Target, a muconolactone isomerase domain-containing protein: MKVFAVGSITNPPTPEQQQRIMPKEVPHTLQLYLDGKIEQFWFRQDRPGVMFLMDVESVDAARAEVGALPLTEGGFMTFDLIPVGPLAPLGRLIQKG

Starting antibody Fv: VH: QVQLQESGPGLVKPSETLSLTCTVSGFPVTSRVLHWVRQAPGKGLEWLGVIWYDGDTFYNTPFTSRLTISVDTSKNQFSLKLSSVTAADTAVYYCARSNDTPFDHWGQGTLVTVSS VL: EIVLTQSPDFQSVTPKEKVTITCRASQSLGSNLHWYQQKPDQSPKLLIKHASELVSGIPSRFSGSGSGTDFTLTINSLEAEDAATYYCQQYNFDLWTFGQGTKLEIK

Computed backbone of the complex, before any changes:
């Protein structure tokens, strides 16, 4: 299933904390991408944070994966999860019957 | 399903090293942040330290000189060594996993008694 | 160092009553404060995360509130099985801290 994971920096790390945590964050995020669990990722332009388009088995699976990210584990970032699917009206426009 | 299980000797002599192992199942030991917590009889919970999945460790201040936490990826285990123990180190020792900061899974705990 | 101070240390309670436990932090935590229940001879169990998020499978009579330095765990209609010790917990990347605990006993 597809889930948008909307990440917000809610407690900014100090420069020292950032130097320790970012070497953990980048490889973990890239591993989720290589595993196919993150299909696309962006920096947010409205506030400090990220947005992921995830492909996972459930919302609970998405929550477990983003919860394990270093910025989440460190208490610096929180995620809102929005499960999504195809626009149902578009499917009805191509069906005949 | 996620499981954590502590193992090790229940009795340790003073001045020796307390050594415990946590065997994890349901996830690779390298995929989550893992902790040791203890609870002395009749007392509250005391966080000992954490190991991150890249091997980086942080220890609670009273334990920085005595505590080592390490991981064995081939056995899917992580371990605790606490050197120079005294009777004050008698406690139930728990291993735990964090997810989104709180500890979402705990082992059953193992009592370690420090006695002559 | 962040200190978490719980109140009360001990409370004797009657079933069906509303029970309130507080946790006060020495520094602002935002909403990064969590609550655990520990029954005798059992491992702790996560109840509330991020001050107010009820964990799946936890009865709805449990709730959490607060932000900053003052946090509250509420049991709206106490059941006999809720007799336990309750701990608050915070973290900050490299340090996890527990409160001293609040023990609830049934009258």

The site is mostly helical. One stretch of the target presents Gln17, Arg20, Ile21, Lys24 and His28, while another runs through Ala68, Pro70 and Glu73 into a loop at Gly75 and Phe76. Antibody residues carry H: or L: for the heavy or light chain and are numbered sequentially along each; unprefixed residues belong to the target. All structures and binding outcomes here are computed, not measured.

## Mutant 1

Problem: What does H:Trp52→Val, in CDR-H2, do to the starting design?

Solution: Computed binding stays about level. The tryptophan lies against Lys24, Pro70 and Glu73, whereas the valine meets Pro15 in a different docking arrangement, so the tie says little about valine in the original one. The start remains the working design.

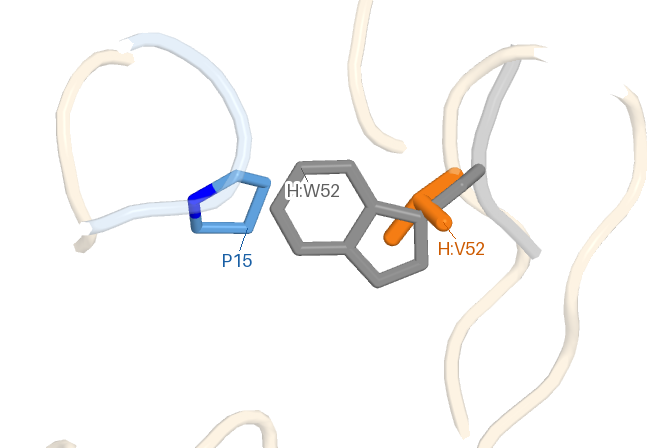
H:Trp52→Val near Pro15, with the old binder overlaid on the new pose, the old side chain gray, the new one orange and the target blue. These views use one predicted model apiece and draw its polar contacts as dashes; the discussion ignores those that don't recur across predictions.

## Mutant 2

Problem: How does H:Ser98→Asp/L:Tyr91→Phe, spanning both CDR3 loops, fare?

Solution: It is predicted to bind far worse and is dropped. Originally H:Ser98 hydrogen-bonds to Glu73 and L:Tyr91 to the Gly75 backbone; the mutant cannot be placed reliably. Aspartate may repel Glu73, and phenylalanine lacks a hydroxyl, but their effects cannot be separated.

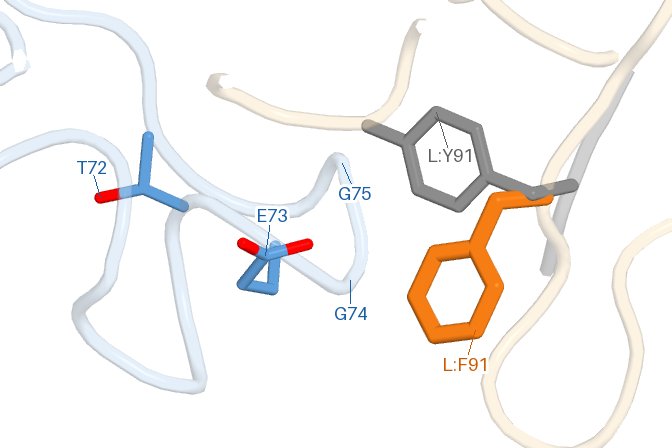
L:Tyr91→Phe beside target residues Thr72 to Gly75.

## Mutant 3

Problem: What follows from L:Tyr91→Gln in CDR-L3?

Solution: Computed binding goes up sharply, making this the working design. Tyrosine rests on Gly74 and Gly75 and bonds to the latter's backbone. Glutamine still touches Gly74 and hydrogen-bonds to the Glu73 and Gly74 backbone, while H:Phe58 eases away from Arg20. A slimmer amide probably suits this exposed backbone better than a ring.

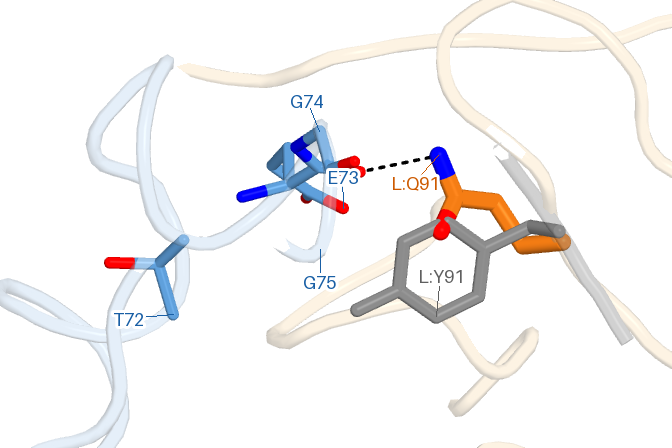
L:Tyr91→Gln beside target residues Thr72 to Gly75.

## Mutant 4

Problem: What happens with H:Tyr53→Thr/H:Phe58→Leu in CDR-H2?

Solution: The pair is predicted to impair binding severely and is set aside. Beforehand, H:Tyr53 contacts His28 and Pro70 and bonds to the Ala68 backbone, while H:Phe58 grazes Arg20. Afterwards no dependable pose emerges. Threonine may be too short to reach Pro70, though leucine could share the blame.

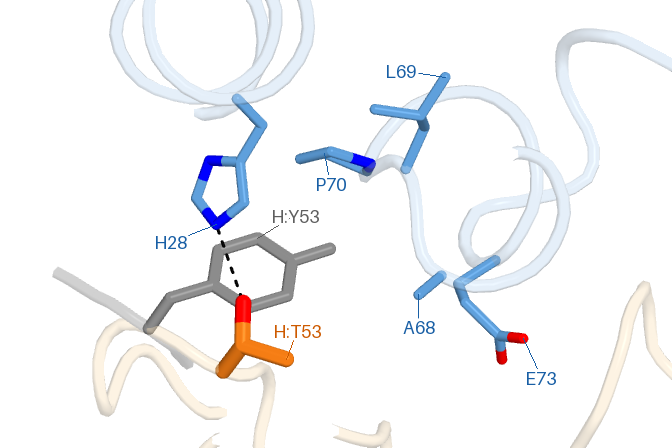
H:Tyr53→Thr with His28, Ala68 and Pro70.

## Mutant 5

Problem: How does H:Tyr53→Met compare with the working design?

Solution: It is predicted to bind far better and is carried forward. Methionine keeps the Pro70 contact but gives up His28 and the Ala68 hydrogen bond. Its flexible, nonpolar chain may fit the proline ring more comfortably, although the contacts alone do not explain so large a gain.

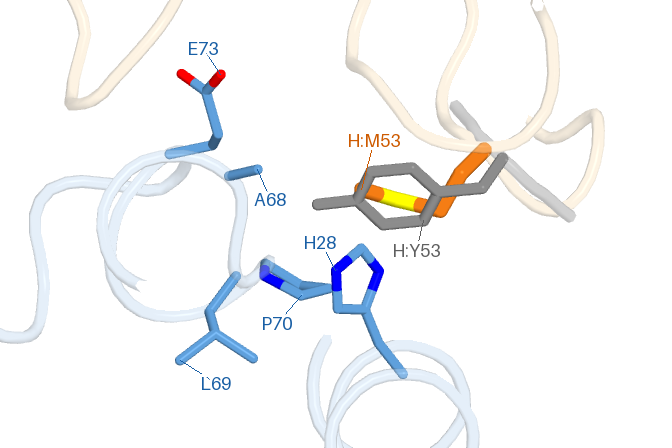
H:Tyr53→Met with His28, Ala68 and Pro70.

## Mutant 6

Problem: What is the effect of H:Thr101→Lys in CDR-H3?

Solution: Computed binding goes down steeply, so threonine stays. The backbone hydrogen bond to Glu73 survives, and H:Asp100 adds another, but lysine leans on Gly75 instead of Glu73, and H:Asn99 leaves Gly67. A compact fit against the glutamate seems to matter more than an opposite charge.

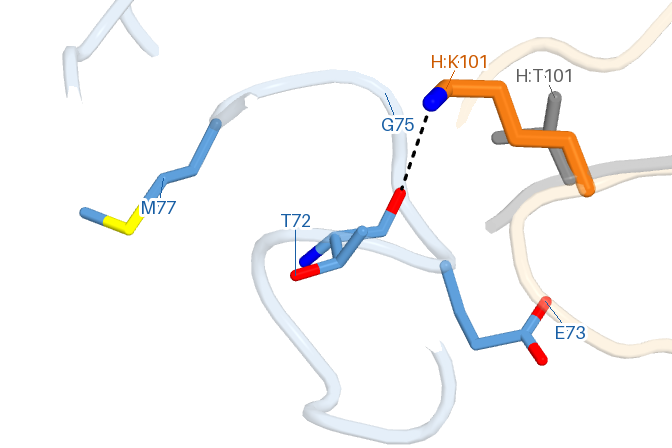
H:Thr101→Lys near Thr72, Glu73, Gly75 and Met77.

## Mutant 7

Problem: What does H:Asn99→Phe do in the same loop?

Solution: This mutant is predicted to bind worse and is not kept. The ring spreads over Ala64, Gly67 and Ala68, and new contacts appear elsewhere. However, asparagine's hydrogen bond to the Ala64 backbone disappears, as do the H:Asp100 contact with Thr72 and a salt bridge from L:Asp94 to Arg20. Extra packing apparently fails to repay these losses.

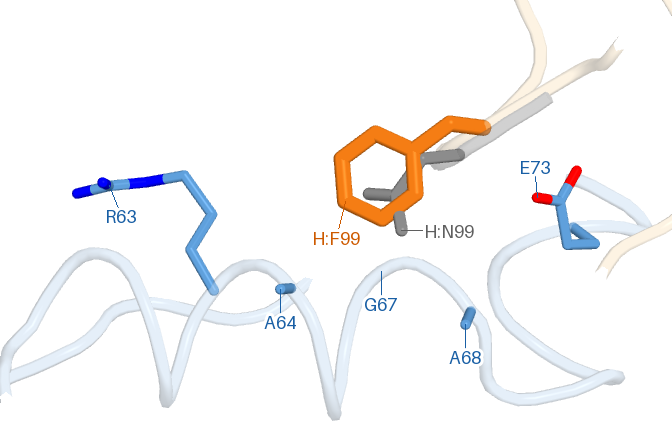
H:Asn99→Phe among Ala64, Gly67, Ala68 and Glu73.

## Mutant 8

Problem: How does the interface respond to H:Ser98→Pro?

Solution: The mutation is predicted to impair binding greatly and is discarded. Proline touches Glu73 but cannot donate serine's hydrogen bond. Neighbouring H:Asn99 also loses its hold on Ala64, Gly67 and Glu73, suggesting that the rigid ring distorts the loop.

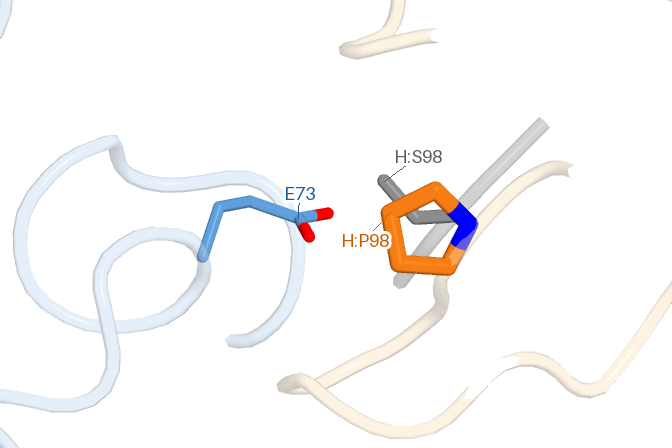
H:Ser98→Pro next to Glu73.

## Mutant 9

Problem: What comes of H:Met53→Tyr/H:Phe58→Tyr?

Solution: Computed binding goes down a long way, and the working design stands. H:Tyr53 regains His28 and the Ala68 bond, H:Tyr58 only brushes Arg20 and Lys24, and H:Asp56 loses its salt bridge to Arg20. Since mutant 5 isolates the preference for methionine, reversing it probably explains much of the drop.

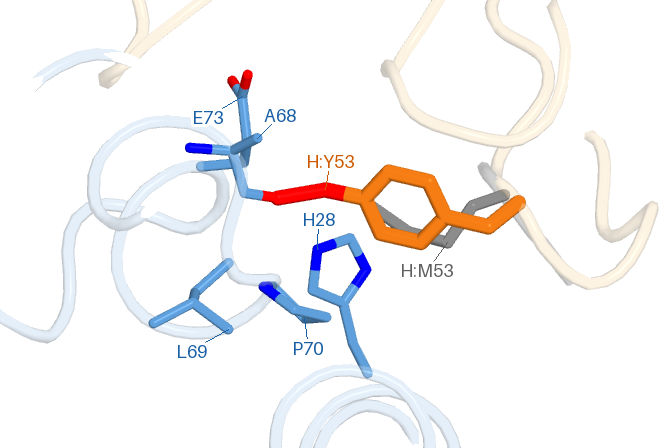
H:Met53→Tyr with His28, Ala68 and Pro70.

## Mutant 10

Problem: Where does H:Pro102→Lys/L:Leu95→Ser, in the CDR3 loops, lead?

Solution: The pair is predicted to improve binding and joins the working design. Neither position contacts the target consistently, before or after. Elsewhere H:Phe58 settles onto Arg20, L:Asp94 loses its bridge to that arginine, and L:Lys49 approaches the likewise positive Arg63. These mixed shifts do not explain the gain, which may be an indirect effect of either mutation or both.

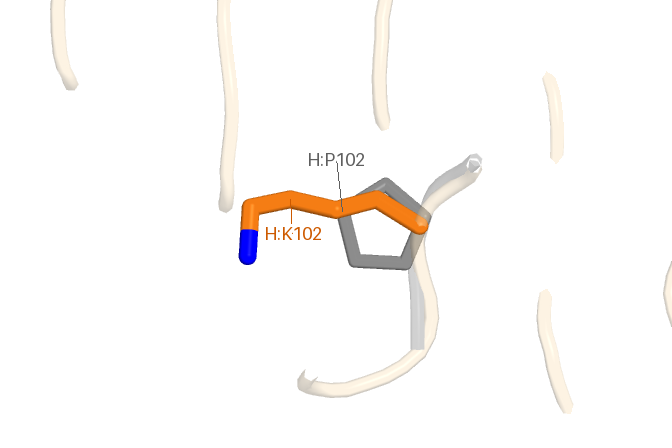
H:Pro102→Lys, with no target residue near enough to draw.

## Mutant 11

Problem: What changes with H:Trp52→Tyr?

Solution: Computed binding goes down, so tryptophan is retained. Its indole spans Ile21, Lys24, Pro70 and Glu73, whereas tyrosine finds no lasting contact. H:Met53 also loses Pro70 and H:Asp56 loses Arg20, though other salt bridges form. In this pose, the broad ring appears to support its neighbours.

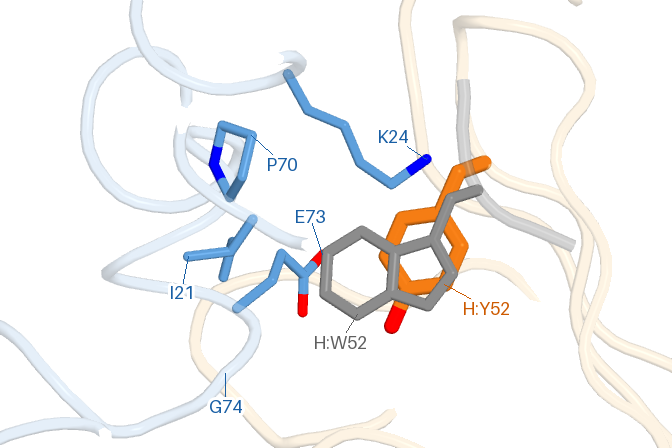
H:Trp52→Tyr amid Ile21, Lys24, Pro70 and Glu73.

## Mutant 12

Problem: How does H:Asp100→Asn in CDR-H3 turn out?

Solution: Predicted binding is essentially unchanged, and aspartate stays. Both residues touch Thr72 and bond backbone to backbone with Gly67; asparagine trades packing against Gly67 for a backbone bond to Glu73. Reliance on the main chain may be why the charge matters little.

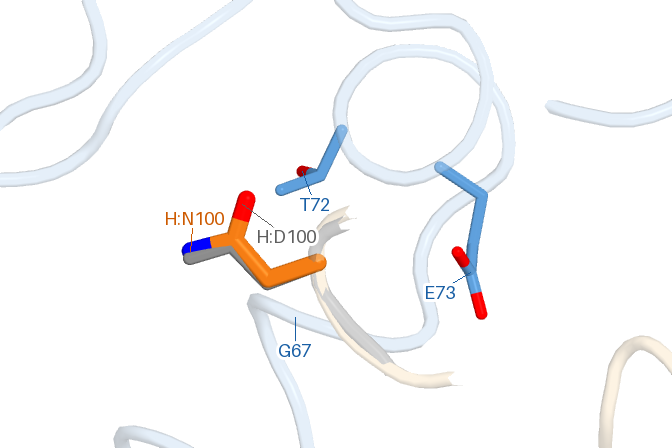
H:Asp100→Asn by Gly67, Thr72 and Glu73.

## Mutant 13

Problem: What results from H:Asp56→Tyr/H:Phe58→Ile in CDR-H2?

Solution: The mutant is predicted to bind worse and is passed over. Tyrosine still lies against Lys24 but cannot replace aspartate's salt bridges to Arg20 and Lys24, and isoleucine scarcely reaches Arg20. Light-chain hydrogen bonds to Gly74 vanish too. Lost charge pairing is a plausible cause, but neither mutation is tested alone.

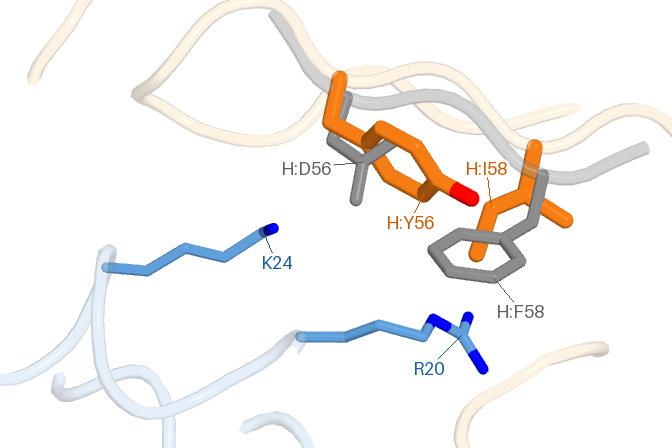
H:Asp56→Tyr/H:Phe58→Ile with Arg20 and Lys24.

## Mutant 14

Problem: What about H:Ser31→Asn/H:Phe58→Tyr, across CDR-H1 and CDR-H2?

Solution: Computed binding holds roughly steady, and neither mutation is adopted. Like serine, H:Asn31 merely skims His28, now along with Ala68, while H:Tyr58 meets Arg20 more lightly than phenylalanine does. Both positions seem peripheral enough to accept conservative changes.

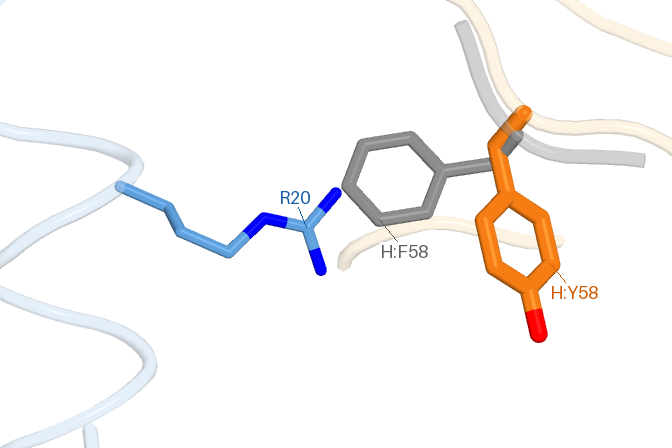
H:Phe58→Tyr next to Arg20.

## Mutant 15

Problem: How does L:Gln91→Asn perform?

Solution: It is predicted to bind about equally well, and glutamine remains. By now glutamine touches Gly74 and bonds to the backbone of Glu73, Gly74 and Gly75; the shorter asparagine reaches only Glu73. Having a modest amide in place of tyrosine may matter more than making every bond.

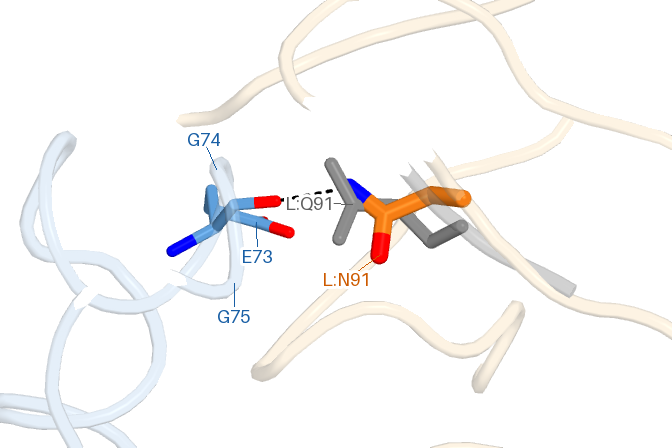
L:Gln91→Asn beside Glu73, Gly74 and Gly75.

## What the target wants

The best design overall carries H:Tyr53→Met/H:Pro102→Lys/L:Tyr91→Gln/L:Leu95→Ser. It is predicted to bind far better than the start, with a confidently modelled interface.

Its sequence: VH: QVQLQESGPGLVKPSETLSLTCTVSGFPVTSRVLHWVRQAPGKGLEWLGVIWMDGDTFYNTPFTSRLTISVDTSKNQFSLKLSSVTAADTAVYYCARSNDTKFDHWGQGTLVTVSS VL: EIVLTQSPDFQSVTPKEKVTITCRASQSLGSNLHWYQQKPDQSPKLLIKHASELVSGIPSRFSGSGSGTDFTLTINSLEAEDAATYYCQQQNFDSWTFGQGTKLEIK

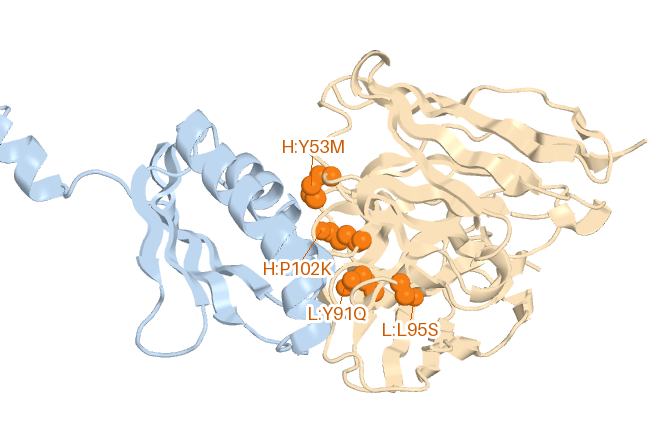
The whole final complex, with the target pale blue, the binder pale orange and side chains that differ from the start as orange spheres.

The predictions favor compact polar residues around Glu73 and the nearby target backbone: H:Ser98, H:Asn99, H:Thr101, and glutamine or asparagine at L:91. Over Pro70 they favor flexible H:Met53 and, in this pose, broad H:Trp52. Acidic H:Asp54 and H:Asp56 complement the basic patch of Arg20 and Lys24, while L:Phe93 covers Ile21 and Phe76, although none of these three is varied alone. H:Lys102 and L:Ser95 are supported only as a pair, and H:31, H:58 and H:100 appear to tolerate conservative changes.

The predictions disfavor proline at H:98, phenylalanine at H:99, lysine at H:101, and tyrosine at H:52, H:53 or L:91. Paired mutations also cast doubt on aspartate at H:98, threonine at H:53 and removing the acid at H:56. At this site, a side chain's fit appears to count for more than how much of the target it touches.